Scientist: The target is an ArsR family transcriptional regulator from a Thermoprotei archaeon, and the starting design is a minibinder of 91 residues.

Target: MSEEYSRLVGNIALREIINSLKSGEKTVNAIVEDLKKVSPSGITPLAVELYLWLLQQKGYVQAKGSGPNATYTITDKWKELESKAAK

Starting design: QTRRELIKDIIEALLFLFEDYEENGGEFDLSPYRYYLGQIAAVSDDDDSFEELIELLEKLKEELEEDAGDDDYAEILIDALDRAISILKAQ

Structure prediction before any mutation:
Amino acid sequence: MSEEYSRLVGNIALREIINSLKSGEKTVNAIVEDLKKVSPSGITPLAVELYLWLLQQKGYVQAKGSGPNATYTITDKWKELESKAAK
Amino acid sequence: QTRRELIKDIIEALLFLFEDYEENGGEFDLSPYRYYLGQIAAVSDDDDSFEELIELLEKLKEELEEDAGDDDYAEILIDALDRAISILKAQ
């Protein structure tokens, strides 16, 4: 169980995407801008979209809307996974 | 964003998707594709790298559709491949 948390946050891109979403609901472009603050080159928007899609399939992130204005938020499922790992 | 950065970022995301597929019990053998992705990433600064990546992903998608029909996580991987192929072709 904590192995999934460790595997997900061990991926730098996933960790930073999740960290960006901890401050609130965001679009892909807003996430990309946050990632540039912690990495000089950032991560391409397409790669961010693929990572978000995986997090959605796992239930850790949910989207509202579609297209470039779609926003993403962390779910209770992620918060529970993180809480178990932090004990 | 350069073509090299795009290819590297896509390959890194795909390799993580491969790992996730396997951790969820996926049975399709991704080892040959993992090897070829590594080769493409090593030489990603020429124009042929986009075509090689697209062809590789299209082949993987076809094999998953043929061999993994009752694997729910294979459908997830197939959809991710479709998204990656579509975006690469638009570049």

How does the binder sit?

Colleague: It presents helices 1 and 4. Along helix 1, Asp9 hydrogen-bonds to the target's Thr44, while Ala13, Phe16 and Leu17 cover a hydrophobic stretch that includes the target's Leu50, Tyr51 and Leu54. Farther along, Asp20 forms salt bridges with the target's Arg7 and Lys58. Helix 4 lies against the target's Trp53 and Leu46. All structures and binding effects here are computed, not measured. Each variant is compared with the reference, the best design so far.

Scientist: What does changing the binder's asparagine 24 to phenylalanine do?

Colleague: The variant ranks lower. Asn24, on helix 1, only grazes the target's Lys58, and the ring does little more, brushing Glu4 and Lys58. A large hydrophobic group probably finds little to bury itself against among these charged residues.

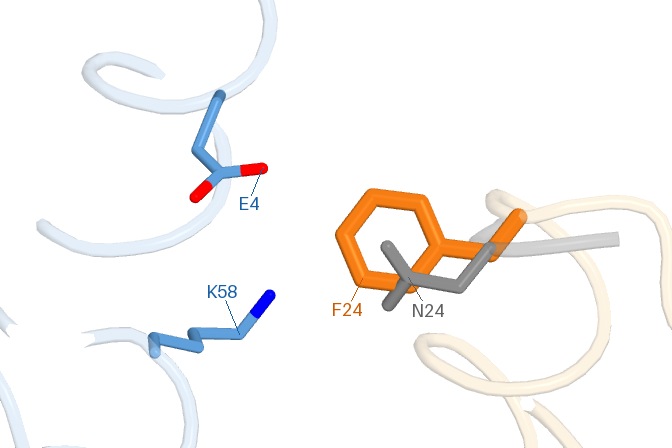
Asparagine 24 to phenylalanine near the target's Glu4 and Lys58, with the old side chain gray, the new one orange and target residues blue. These views use one predicted model apiece and draw its polar contacts as dashes; the discussion ignores those that don't recur across predictions.

Scientist: And leucine 17 to isoleucine, on the same helix?

Colleague: That is predicted to strengthen binding. Leu17 rests on the target's Leu54, whereas isoleucine reaches both Leu50 and Leu54. The two are the same size, so the different branching seems to fit this hydrophobic surface better. This variant becomes the reference.

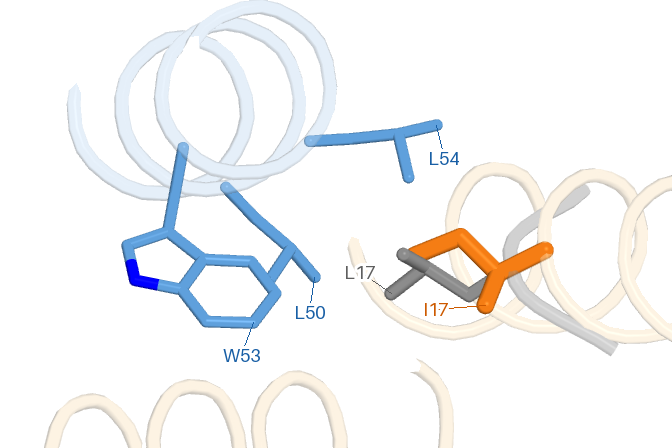
Leucine 17 to isoleucine, with the target's Leu50, Trp53 and Leu54.

Scientist: What about taking that isoleucine 17 to valine?

Colleague: Predicted affinity is lower. Valine keeps the branch near the backbone but is a carbon shorter, and it loses the target's Leu50 and scarcely reaches Leu54. The position appears to need reach as well as shape, so Ile17 stays.

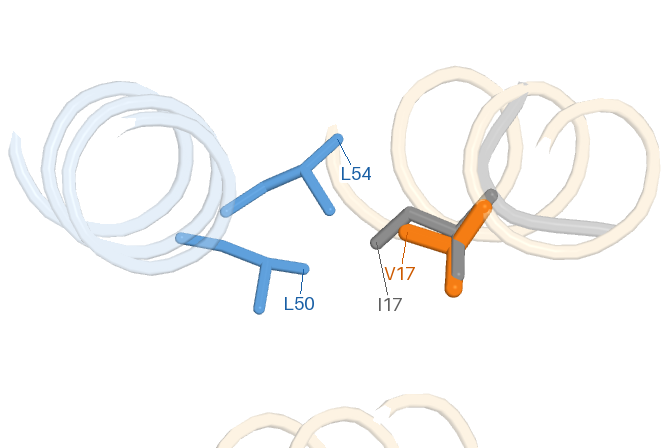
Isoleucine 17 to valine beside the target's Leu50 and Leu54.

Scientist: How does aspartate 20 to lysine fare?

Colleague: It ranks far lower. Asp20 on helix 1 pairs with the target's Arg7 and Lys58, and lysine would bring a positive charge to that positive patch. Repulsion in place of attraction is the likely cause, but the variant's placement is too uncertain to describe its contacts.

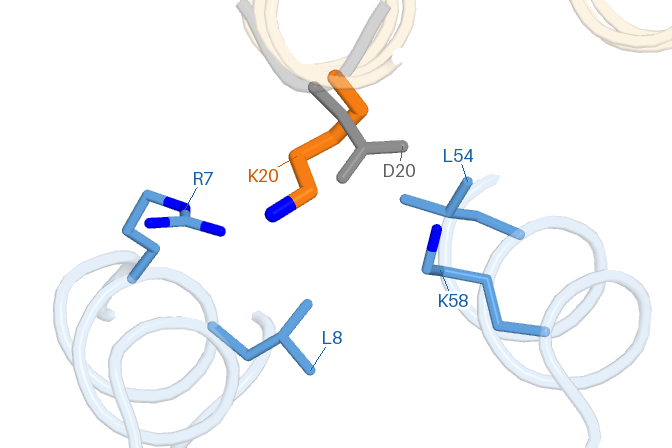
Aspartate 20 to lysine, with the target's Arg7, Leu8, Leu54 and Lys58.

Scientist: On helix 4, what happens with arginine 83 to isoleucine?

Colleague: The ranking is essentially unchanged. In the reference, Arg83 lies against the target's Leu50 and Trp53, and isoleucine does the same. Nonpolar contact may be what arginine mainly supplies here, although the variant also loses the contact between Ile17 and the target's Leu54. Arg83 is kept.

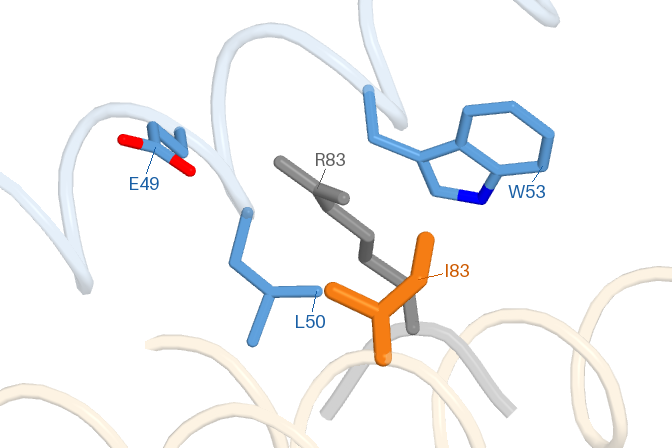
Arginine 83 to isoleucine near the target's Glu49, Leu50 and Trp53.

Scientist: What about glutamate 23 to leucine, on helix 1?

Colleague: Predicted affinity stays about level. Glu23 forms a salt bridge with the target's Arg7 but also sits near its like-charged Glu3. Leucine removes both interactions and still leans on Arg7, while the binder's Glu19 picks up a salt bridge to that arginine. These shifts may offset each other.

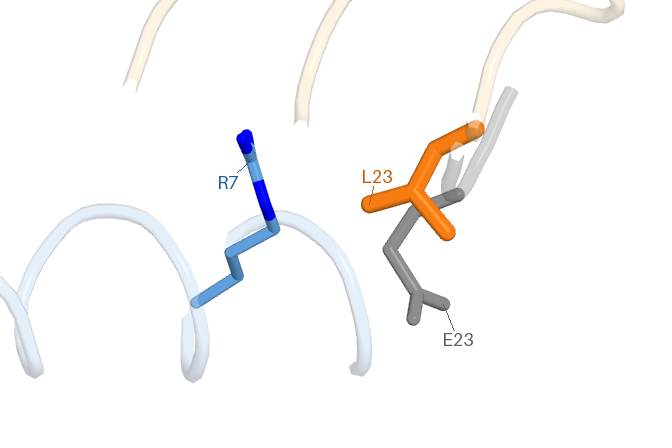
Glutamate 23 to leucine beside the target's Arg7.

Scientist: And glutamine 1 to threonine, at the binder's N-terminus?

Colleague: The calculation has no real preference. Gln1 touches and hydrogen-bonds to the target's Thr44, which the shorter threonine hardly reaches. A hydrogen bond from a probably flexible chain end seems to be worth little.

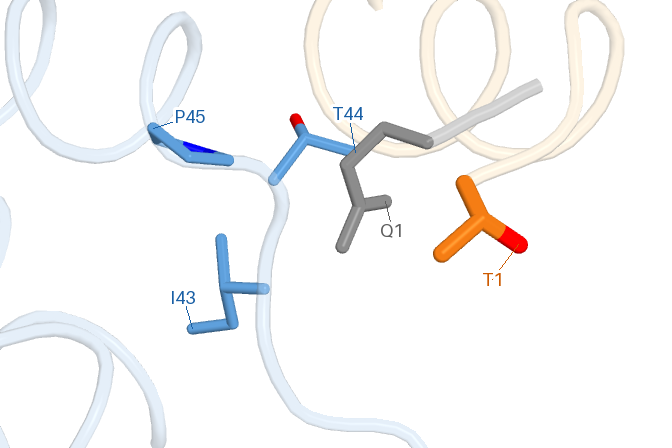
Glutamine 1 to threonine, with the target's Ile43, Thr44 and Pro45.

Scientist: What comes of phenylalanine 16 to histidine?

Colleague: It is strongly disfavored by the calculation. From helix 1, Phe16 nestles among the target's Arg7, Leu8, Asn11, Leu14 and Leu54. Histidine contacts only Asn11, to which it hydrogen-bonds. The smaller, more polar ring apparently cannot make up for the lost hydrophobic packing.

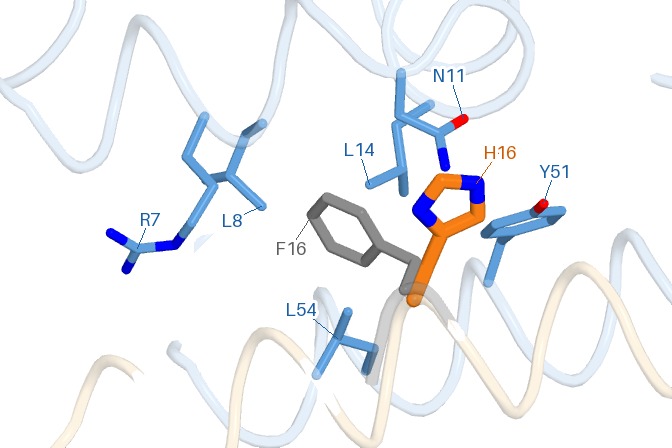
Phenylalanine 16 to histidine among the target's Arg7, Leu8, Asn11, Leu14, Tyr51 and Leu54.

Scientist: And aspartate 79 to asparagine?

Colleague: It ranks about the same. Both side chains rest on the target's Trp53 from helix 4. They are similar in shape, so the charge appears unimportant to this contact.

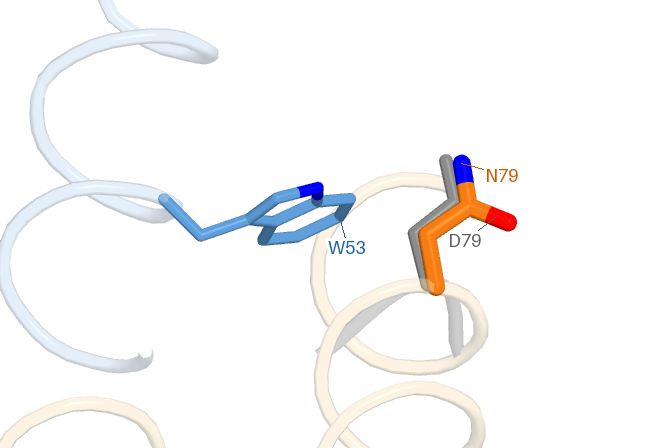
Aspartate 79 to asparagine against the target's Trp53.

Scientist: What does glutamate 23 to aspartate do?

Colleague: It leaves predicted binding much as it is. The shorter acid keeps the packing and salt bridge with the target's Arg7 and avoids Glu3. However, the binder's Asp9 and Ala80 lose packing on the target's Thr44 and Trp53, respectively, which could cancel any benefit.

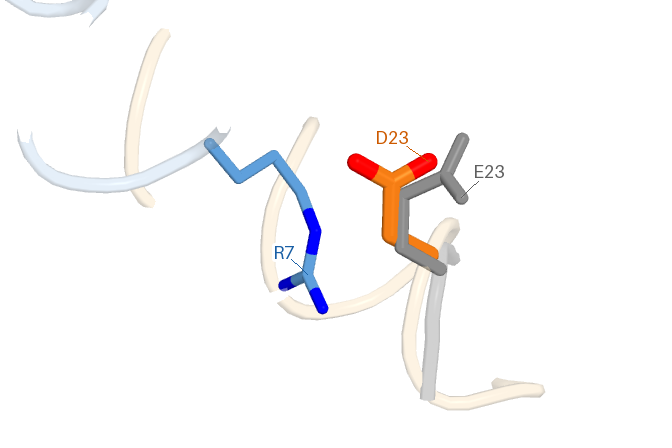
Glutamate 23 to aspartate next to the target's Arg7.

Scientist: How about alanine 84 to leucine, on helix 4?

Colleague: The ranking hardly moves. Ala84 just brushes the target's Leu50, while leucine settles against Leu46. Other contacts shift too, with the binder's Ile17 and Arg83 both losing the target's Leu50. The added bulk seems to redistribute packing without improving it.

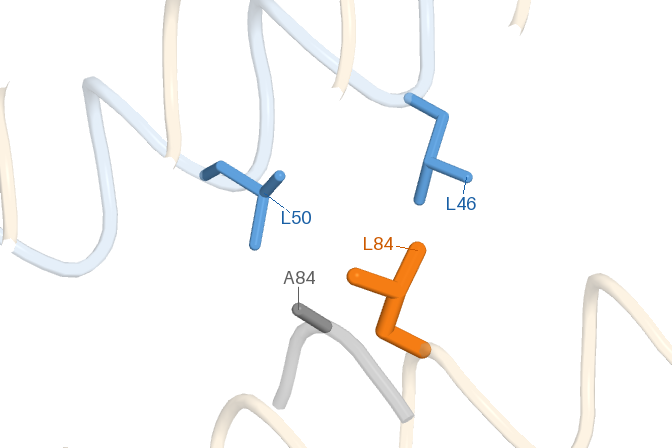
Alanine 84 to leucine, with the target's Leu46 and Leu50.

Scientist: What is the result for aspartate 9 to leucine?

Colleague: The replacement is predicted to weaken binding. Asp9 hydrogen-bonds to both the backbone and side chain of the target's Thr44. Leucine lies along Gly42, Ile43 and Thr44 in that loop, but its side chain cannot form those bonds. The binder's Ile17 also comes away from the target's Leu50 and Leu54, suggesting that Asp9 helps hold helix 1 in position.

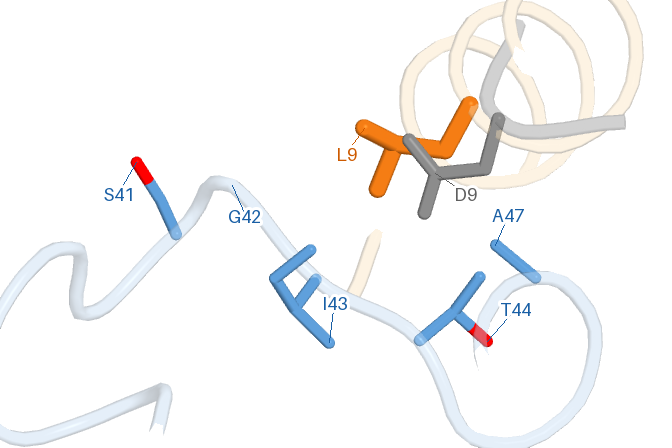
Aspartate 9 to leucine by the target's Ser41, Gly42, Ile43, Thr44 and Ala47.

Scientist: And glutamate 23 to threonine?

Colleague: There is no appreciable change in predicted affinity. Threonine still touches the target's Arg7, giving up both the salt bridge and the unfavorable closeness to Glu3. That salt bridge looks dispensable.

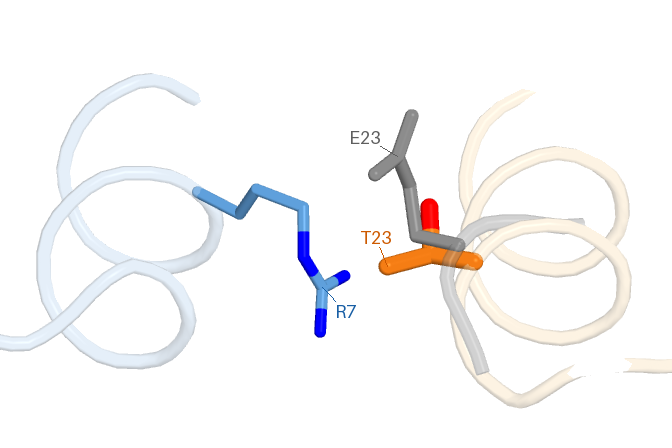
Glutamate 23 to threonine alongside the target's Arg7.

Scientist: What if the charge is reversed, with glutamate 23 to arginine?

Colleague: This also ranks about level with the reference. Arginine trades partners, pairing with the target's Glu3 while lying against the like-charged Arg7, which gains a salt bridge from the binder's Glu19. With both charges nearby on the target, position 23 seems able to accommodate either sign. Glu23 remains.

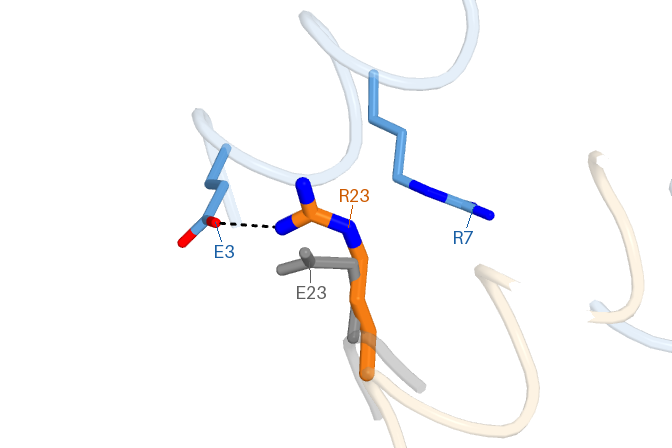
Glutamate 23 to arginine, with the target's Glu3 and Arg7.

Scientist: What about the binder's leucine 14 to threonine?

Colleague: The calculation disfavors it. Leu14 on helix 1 only skims the target's Leu50, and threonine makes no consistent target contact. Asp9 also loses packing on the target's Thr44. These small changes don't fully explain the result. Leucine may support the binder's own fold, which a polar residue less suited to helices could disturb.

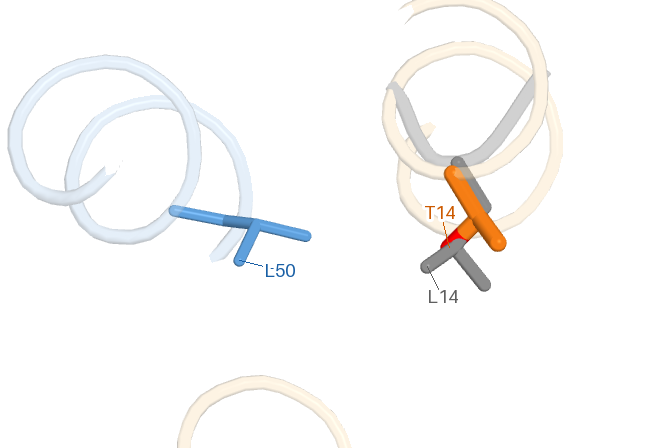
The binder's leucine 14 to threonine near the target's Leu50.

Scientist: How does tyrosine 73 to serine, on helix 4, compare?

Colleague: It ranks higher and becomes the reference. Neither side chain has a lasting contact with the target, so direct contacts don't explain the gain. Elsewhere, the binder's Asn24 gains a hydrogen bond to the target's Arg7 and Ile76 reaches its Gln57, while Asp9 loses packing on Thr44. Removing the large ring may let the helices settle differently.

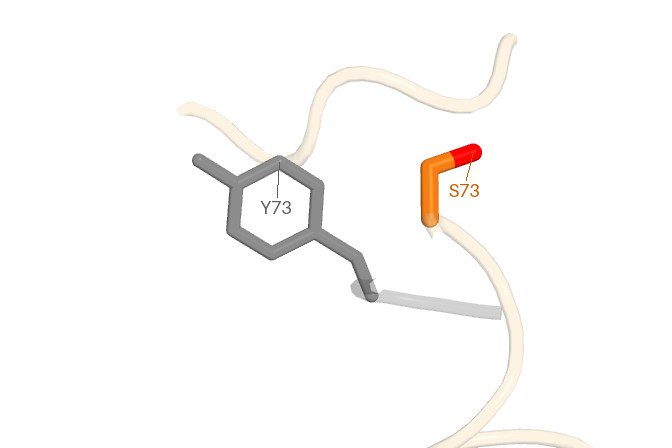
Tyrosine 73 to serine, with the old binder laid onto the new pose and no target residue close enough to be drawn.

Scientist: And alanine 80 to isoleucine?

Colleague: Predicted affinity falls. Both residues contact the target's Trp53 from helix 4. The binder's Ile10, Ala84 and Ile87 even gain packing on the target's Leu50, though Asp9 loses Ala47. The contacts offer no clear explanation, but a branched side chain may crowd the tryptophan where alanine fits. Ala80 stays.

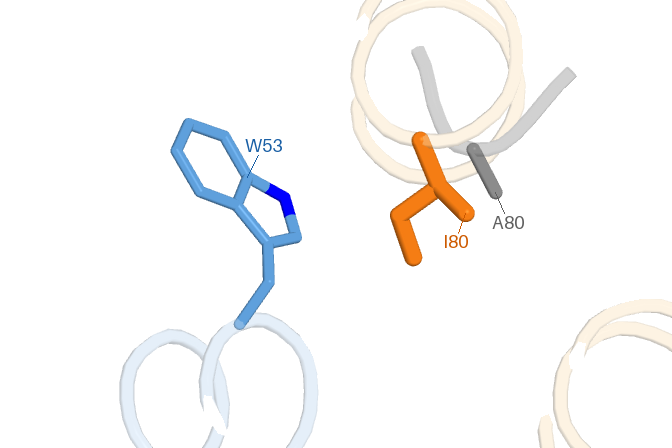
Alanine 80 to isoleucine against the target's Trp53.

Scientist: What does phenylalanine 16 to serine do?

Colleague: It is predicted to weaken binding greatly. Serine hydrogen-bonds to the target's Asn11 but gives up all of the ring's packing, including that on Leu8, Leu14 and Leu54. As with histidine, a polar bond seems a poor substitute for filling this hydrophobic site.

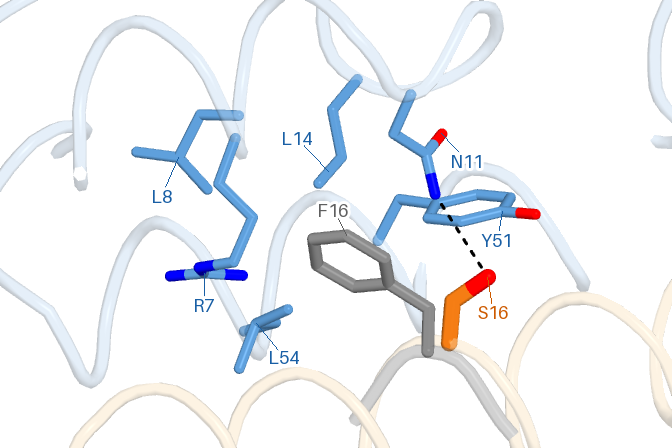
Phenylalanine 16 to serine, with the target's Arg7, Leu8, Asn11, Leu14, Tyr51 and Leu54.

Scientist: And isoleucine 10 to leucine, on helix 1?

Colleague: The calculation favors it, making it the new reference. In the previous one, Ile10 only grazes the target's Ala47 and Leu50, whereas leucine sits firmly against Leu46 and Leu50. The binder's Phe16 also gains the target's Tyr51, Ile17 gains Trp53, and Arg83 forms a salt bridge with Glu49. Branching farther from the backbone appears to suit this spot and help seat the neighboring residues.

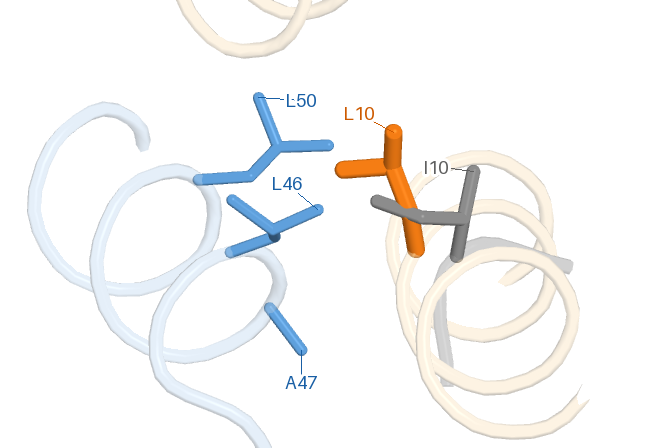
Isoleucine 10 to leucine beside the target's Leu46, Ala47 and Leu50.

Scientist: Which design comes out best overall?

Colleague: The one combining leucine 17 to isoleucine, tyrosine 73 to serine and isoleucine 10 to leucine. It ranks far higher than the start, and its interface is predicted with confidence.

Final design: QTRRELIKDLIEALLFIFEDYEENGGEFDLSPYRYYLGQIAAVSDDDDSFEELIELLEKLKEELEEDAGDDDSAEILIDALDRAISILKAQ

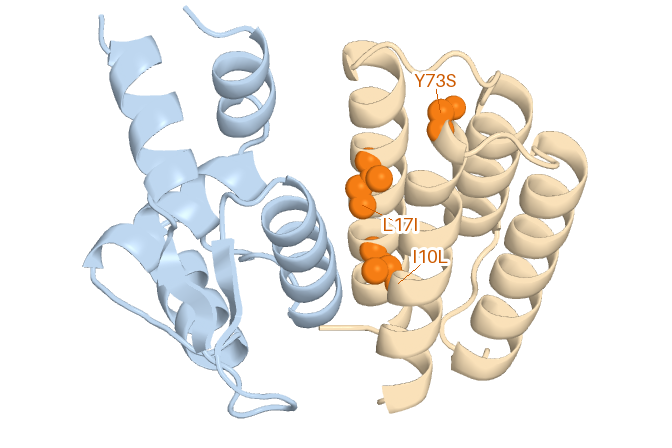
The whole final complex, with the target pale blue, the binder pale orange and the side chains that differ from the start as orange spheres.

Scientist: So what does this target want from a binder?

Colleague: The predictions favor a closely fitted hydrophobic face with polar anchors at either end. On helix 1, they favor phenylalanine at 16 against the target's Leu8, Leu14, Tyr51 and Leu54, isoleucine at 17 against its Leu50, Trp53 and Leu54, and leucine at 10 against its Leu46 and Leu50. The anchors are Asp9, hydrogen-bonded to the target's Thr44, and Asp20, paired with its Arg7 and Lys58.

On helix 4, they favor a small alanine at 80 beside the target's Trp53, and serine over tyrosine at 73, probably through an indirect effect. Binder positions 1, 23, 79, 83 and 84 tolerate the replacements tried, with no predicted gain.

The calculation argues most strongly against a small or polar residue at 16 and a positive charge at 20. It also disfavors a hydrophobic replacement for Asp9, a shorter side chain at 17, threonine at 14, and added hydrophobic bulk at 24 or 80.